The target was a SnoaL-like domain-containing protein from Actinomycetes.

Target sequence: MEPSGVVEALWDRIEARDWSGVADLVAEDVVVEWPVSAERIVGNKNFVAVNSEYPGGWSIRVLRIVADGSEIVSEVEVPHDEFGVFRVASFWTVQQGRIVRGREYWTSVGADPRPEWRAALVEPM

Starting minibinder: SRLERLVRFLEAPPRLSAHDVYRVMRRFVRRNRREIRRALRGEELSEEEKRRYSSLLRRLRRAYERAGEREGFPSFEEFLR

The predicted pose of the binder on its target:
Amino acid sequence: MEPSGVVEALWDRIEARDWSGVADLVAEDVVVEWPVSAERIVGNKNFVAVNSEYPGGWSIRVLRIVADGSEIVSEVEVPHDEFGVFRVASFWTVQQGRIVRGREYWTSVGADPRPEWRAALVEPM
Amino acid sequence: SRLERLVRFLEAPPRLSAHDVYRVMRRFVRRNRREIRRALRGEELSEEEKRRYSSLLRRLRRAYERAGEREGFPSFEEFLR
């Protein structure tokens, strides 16, 4: 399977709640970092569990995937039925058909008050 | 309840910044003011419901104050107003 195909399958299987199928795409000793909260996930079981045990009501919408060989970037939107819309930019390394490393930047999507210094320079999305 | 879902969401700590957590909570409060006011006042609640909401509000306050540590959030009381 092409490296980008592994990442596509990852998000498809997460959306499907196919957790055994997610486990099949991830190396036993995977490491995934979350810089925003300064955490990392170590290991296949923990990676599956943090996604499977996350409170429900969300869905996965892949916006784009960019590939450079075994280095893959995914941009994903995650609407939630009660808590708004989130996005994640994820950097993946794929080896031998499995994700071996990741780094993810999670955020909520929403309007913040605009500080005065840039009010004339920006506009709403 | 919707409040219980929010509290559980915040306690399975989201991989989000303090600002993102604040935004989630602000959106919830705006959309669910009736439930929050009932929980605060205890109106039309059984004694068991009152205990449950009291527990949920304490847990929500902890999540709010943890997220707002060193971030300059308004007080929890002001935030819920």

Every structure and every effect on binding described here came from computation, with no experimental measurement behind it.

## Candidate 1

R2->Y, R5->N, L16->E and R23->Y in the binder: weaker predicted binding than the starting design, which remained the parent sequence. The arginines had formed salt bridges, R2 with target E82, R5 with target D81 and E82, and R23 with target D112, while loop residue L16 had rested against target F86 and T107. The candidate could not be placed reliably, so lost charge pairing and lost packing were both possible causes.

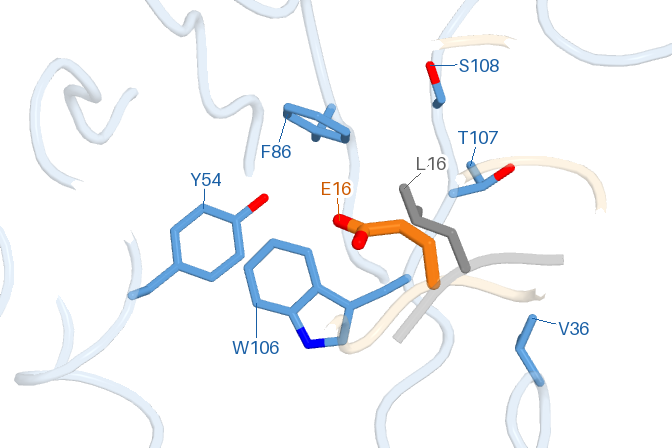
Binder L16->E near target F86, W106 and T107, with the old side chain in gray, the new one in orange and target residues in blue. Only one of the repeated predictions is pictured each time, with dashes for its possible hydrogen bonds; the text follows the consensus of the predictions, so the two can differ.

## Candidate 2

With S17->A and V24->M, predicted affinity fell. Binder S17 had only grazed target V36, whereas V24, on helix 2, had sat against target F83 and F86. A longer methionine may have fitted poorly there, but no dependable model of the complex emerged to show it.

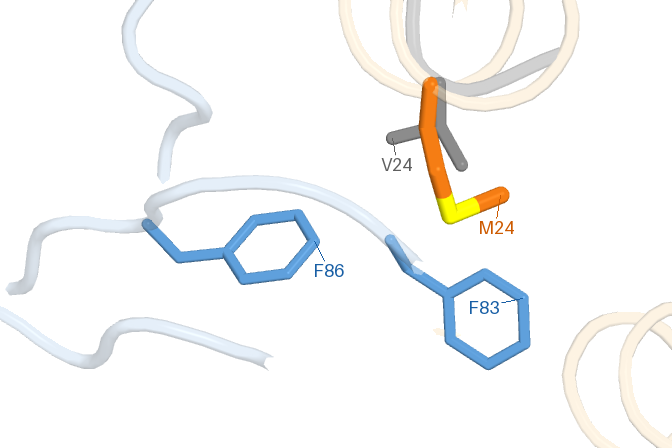
Binder V24->M beside target F83 and F86.

## Candidate 3

Compared with the parent sequence, the binder carrying R5->F and P14->F showed about the same predicted affinity. On helix 1, F5 traded arginine's salt bridges and hydrogen bond for packing against target P55, H80, E82 and F83. In the loop, F14 gained a backbone hydrogen bond to target S37. Gains and losses may have cancelled, and neither replacement was kept.

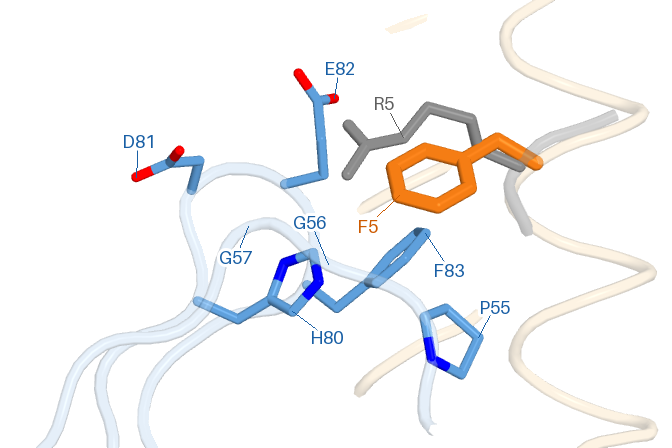
Binder R5->F among target P55, H80, D81, E82 and F83.

## Candidate 4

R2->V, F9->Y, S17->E and R26->V: a worse binder, by prediction. Binder F9, on helix 1, had nestled among target Y54, F83 and F86, where an added hydroxyl might be unwelcome. Valine also could not keep R2's salt bridge to target E82. With the binding geometry uncertain, no single replacement could be blamed.

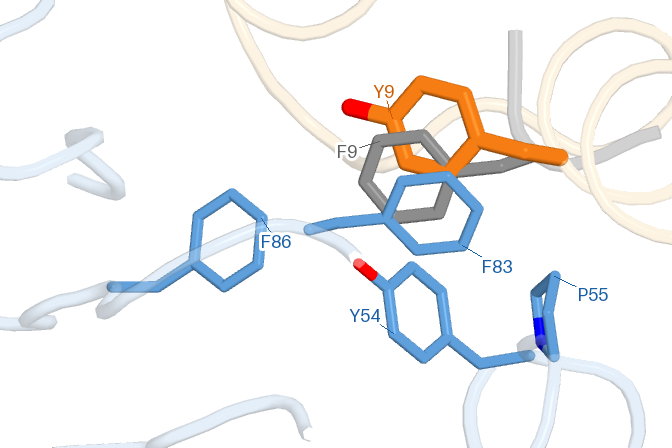
Binder F9->Y among target Y54, P55, F83 and F86.

## Candidate 5

With R5->L, F9->L, R23->W and R26->H, computed affinity dropped. The binder gave up the aromatic ring at position 9 and the arginines that had paired with target D81, E82 and D112. Either loss could have mattered, though the new contacts were too uncertain to read.

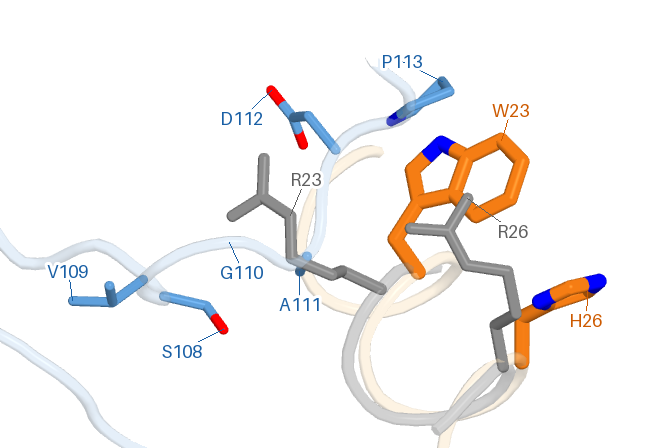
Binder R23->W and R26->H along target residues S108 to P113.

## Candidate 6

Relative to the parent sequence, F9->I alone brought a predicted loss of affinity. Isoleucine is hydrophobic too, but it is branched and has no flat ring to lay against target Y54, F83 and F86. Although the pose was unresolved, this suggested that greasiness alone was not enough here.

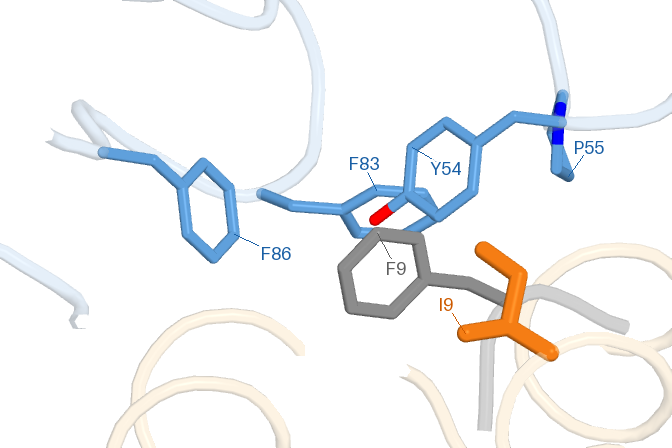
Binder F9->I with target Y54, P55, F83 and F86.

## Candidate 7

L16->E and R23->L: a weaker binder in the calculations. Glutamate put a charge where leucine had met target F86 and T107, and L23 could not reproduce arginine's bonds to target S108 and D112. The two effects could not be separated, and the binder found no convincing placement.

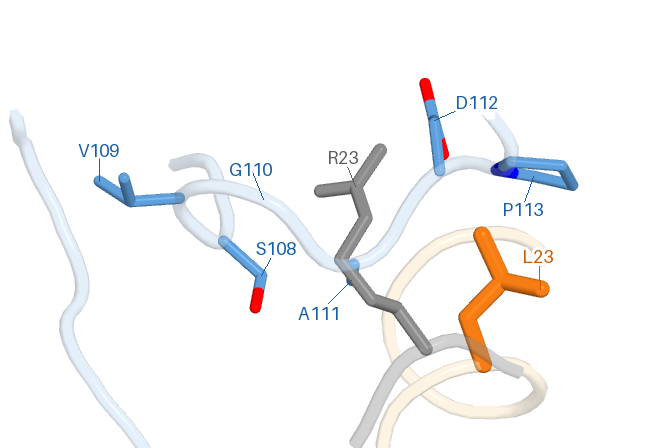
Binder R23->L near target S108, G110, A111 and D112.

## Candidate 8

With F9->H, the binder's expected affinity fell. Histidine kept a flat ring, but a smaller, more polar one, and the modelled complex was unreliable. Taken with the isoleucine result, this suggested that the target's aromatic patch preferred both the shape and the nonpolar character of phenylalanine.

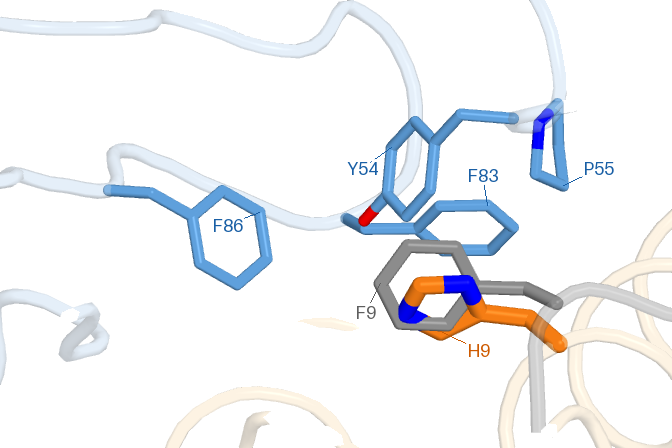
Binder F9->H facing target Y54, P55, F83 and F86.

## Candidate 9

Against the parent sequence, the binder carrying R15->P and R23->A gained predicted affinity. P15 lay against target W34 and W106, as arginine had, and may have stiffened the loop. A23 gave up the bonds to target S108 and D112 and settled against target A111, while binder D20 ended up near the like-charged target D112. Neither replacement could be credited alone, and both entered the parent sequence.

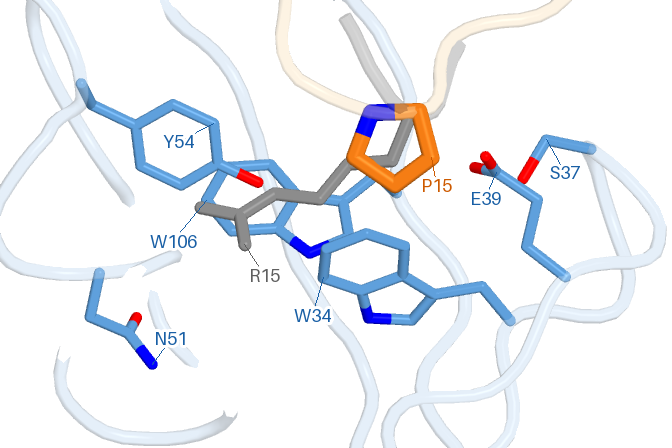
Binder R15->P beside target W34, Y54 and W106.

## Candidate 10

R8->E, A12->V, S17->A and V24->L: essentially no change in predicted binding. Binder E8 met target P55, V12 reached target Y54 as well as P55, and L24 touched target F86 and S108, but A23 lost target A111. The extra packing brought no clear benefit, and the parent sequence stayed as it was.

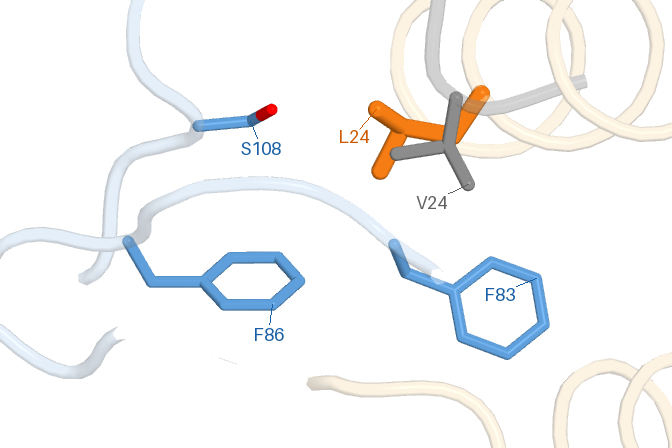
Binder V24->L near target F83, F86 and S108.

## Candidate 11

With S17->I and R27->Y, predicted affinity fell sharply. Binder S17 had only brushed target V36, and R27, on helix 2, had skimmed target F83 and S108 to G110. Such light contacts did not explain so large a loss, and the candidate had no trustworthy pose to inspect.

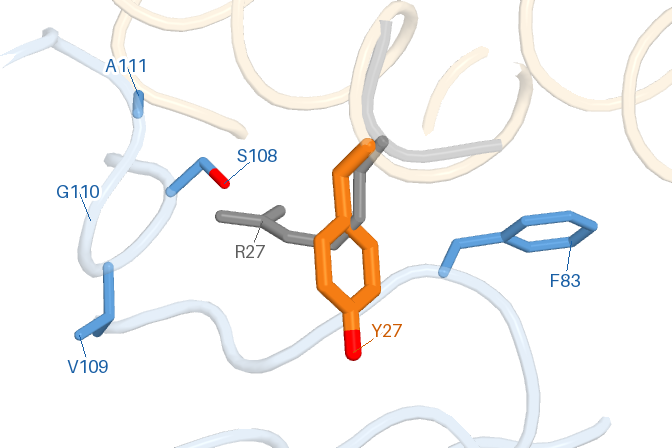
Binder R27->Y, laid onto the earlier design's pose, near target F83 and S108 to A111.

## Candidate 12

Compared with the parent sequence, the binder carrying P14->N, D20->L, V24->E and R27->T showed a large loss of computed affinity. P14 had leaned on target Y54 and W106, V24 on target F86, and D20 had hydrogen-bonded to target T107 and S108. Polar groups facing aromatic rings, and leucine facing polar partners, were plausible mismatches, though the new arrangement remained undetermined.

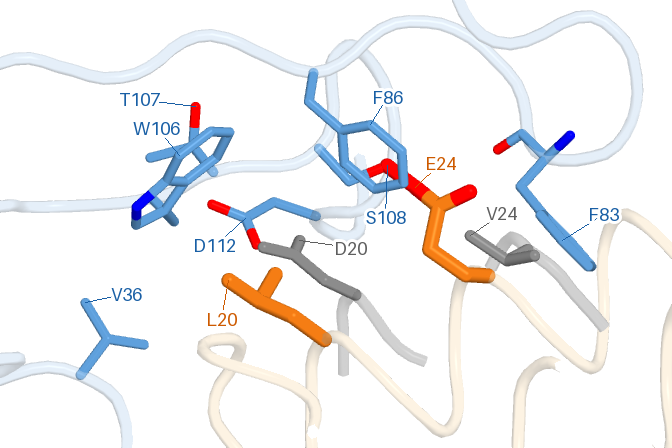
Binder D20->L and V24->E near target F86, T107, S108 and D112.

## Candidate 13

L6->K: about the same predicted binding. On helix 1, lysine kept leucine's contact with target F83 and added a salt bridge to target E82. Its hydrocarbon stem and charged tip seemed to suit this boundary between nonpolar and acidic surface, but it offered no net advantage and was not kept.

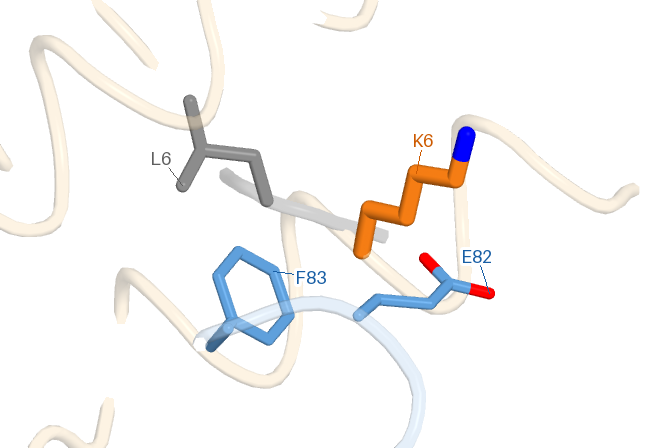
Binder L6->K beside target E82 and F83.

## Candidate 14

With L6->Y, modelled affinity declined. Leucine had rested on target F83, and the tyrosine version could not be positioned with confidence. A hydroxyl on a rigid ring may have been harder to accommodate than lysine's flexible polar tip.

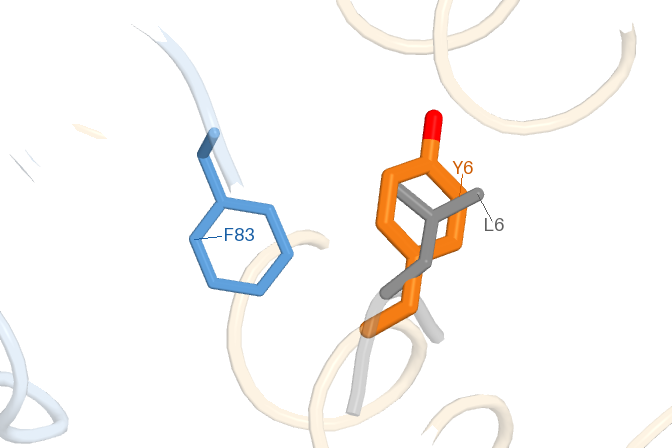
Binder L6->Y next to target F83.

## Candidate 15

Relative to the parent sequence, D20->S gave a gain in predicted affinity. The aspartate on helix 2 had hydrogen-bonded to target T107 and S108, but sat close to the negative charge of target D112. Neutral serine hydrogen-bonded to D112 instead, so relief of repulsion was a likely reason. S20 was carried forward.

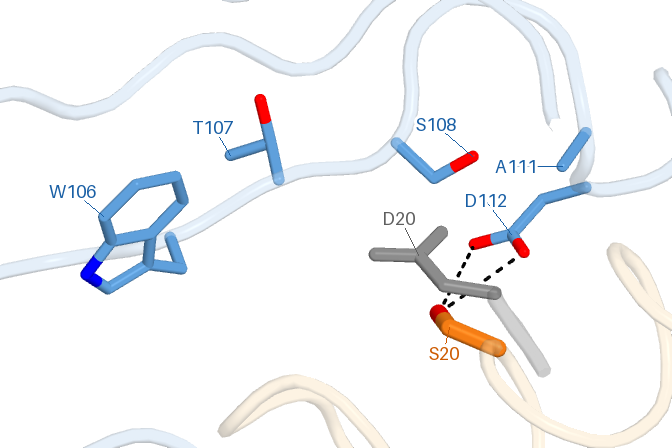
Binder D20->S near target T107, S108 and D112.

## Candidate 16

A12->R: a better binder, as predicted by the calculations. The loop arginine preserved alanine's contact with target P55 and reached the backbone of target E53 with a hydrogen bond, while binder R2 regained its salt bridge to target E82. A long, positive side chain probably suited this acidic neighborhood, and R12 joined the parent sequence.

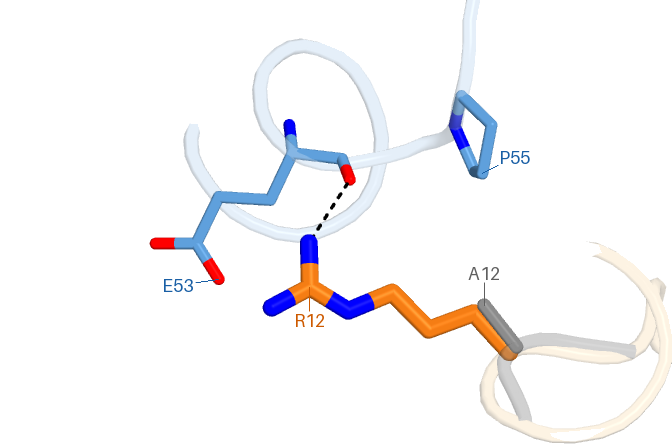
Binder A12->R beside target E53 and P55.

## Candidate 17

With P13->G, predicted affinity fell. Proline had made only glancing contact with target Y54, and glycine did little more. Some packing appeared elsewhere, but binder R2 and R5 lost salt bridges to target E82 and D81, respectively, and R12 lost its hydrogen bond to target E53. Proline's job may have been to hold the loop in shape, and it stayed.

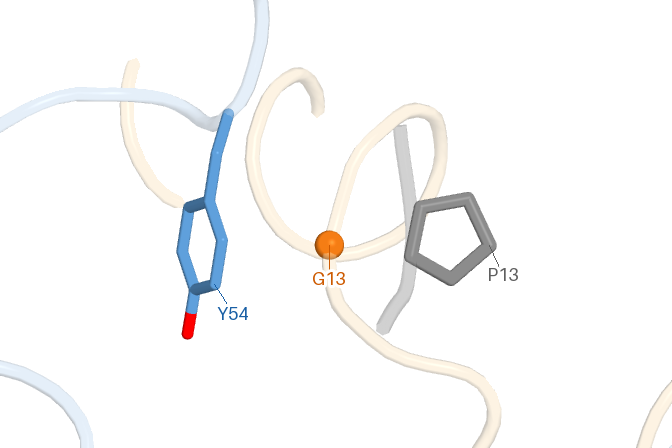
Binder P13->G near target Y54.

## Candidate 18

Set against the parent sequence, the binder carrying F28->R lost predicted affinity. On helix 2, arginine still lay against target E82 and F83 and even added a hydrogen bond to the E82 backbone. The contacts did not explain the loss, though phenylalanine may simply have been a better partner for the F83 ring. F28 was retained.

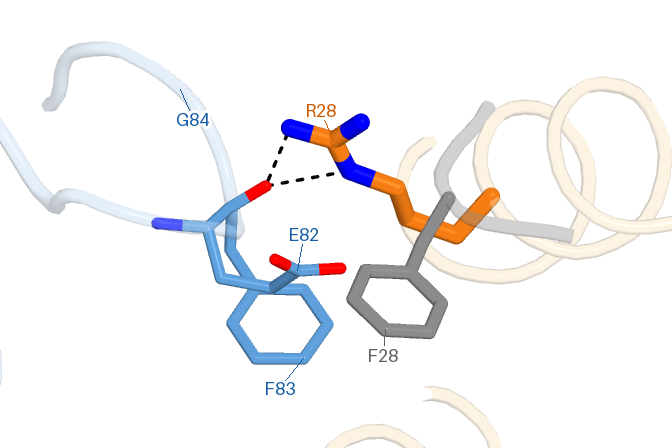
Binder F28->R by target E82, F83 and G84.

## Candidate 19

L6->F, V21->I, S55->E and A63->I: stronger predicted binding. Binder F6 pressed against target F83, which leucine had by then only brushed. Binder F9 gained contact with target H80 and F86, and P14 with target W106, although some interactions disappeared, including the bond from S20 to target D112. Binder I21 on helix 2, and E55 and I63 on helix 3, made no lasting target contact but could have acted through the fold. None was tested alone, and all four were kept.

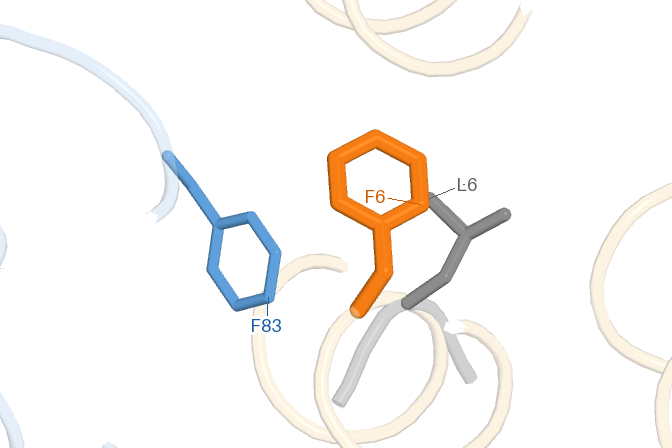
Binder L6->F next to target F83.

## The final design

Candidate 19 was the best design overall, with far better predicted binding than the start and a confidently modelled interface. It carried L6->F, A12->R, R15->P, D20->S, V21->I, R23->A, S55->E and A63->I.

Final sequence: SRLERFVRFLERPPPLSAHSIYAVMRRFVRRNRREIRRALRGEELSEEEKRRYSELLRRLRRIYERAGEREGFPSFEEFLR

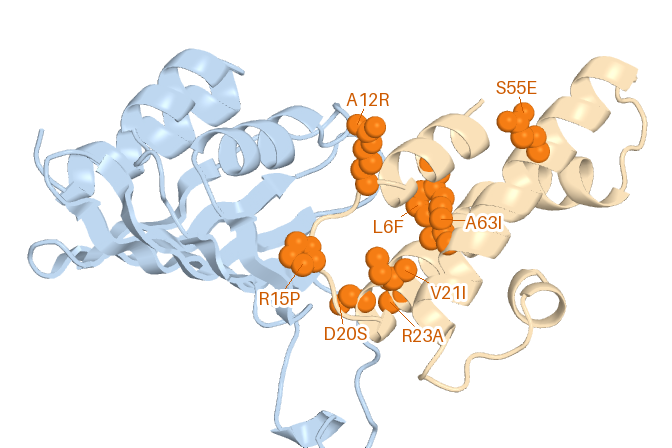
The whole final complex, with the target in pale blue, the binder in pale orange and side chains that differ from the start as orange spheres.

## What this target wants

The predictions favored nonpolar side chains over the target's aromatic residues. Binder F6, F9 and F28 gathered around target F83, while binder F9, L16 and V24 covered target F86. In the binder's loop, P14 and P15 between them met target W34, Y54 and W106, with P13 probably providing support.

Around that core, the predictions favored positive charge near the target's acids, with binder R2 and R5 at target E82 and binder R12 at target E53. Near target A111 and D112 they favored small, neutral binder residues: serine at 20 and, tested only alongside P15, alanine at 23.

The clearest things to avoid in the binder, by these predictions, were isoleucine or histidine at 9, tyrosine at 6, glycine at 13, aspartate at 20 and arginine at 28. Glutamate at 16 or 24, facing target F86, also looked unfavorable, though it was only tried together with other replacements.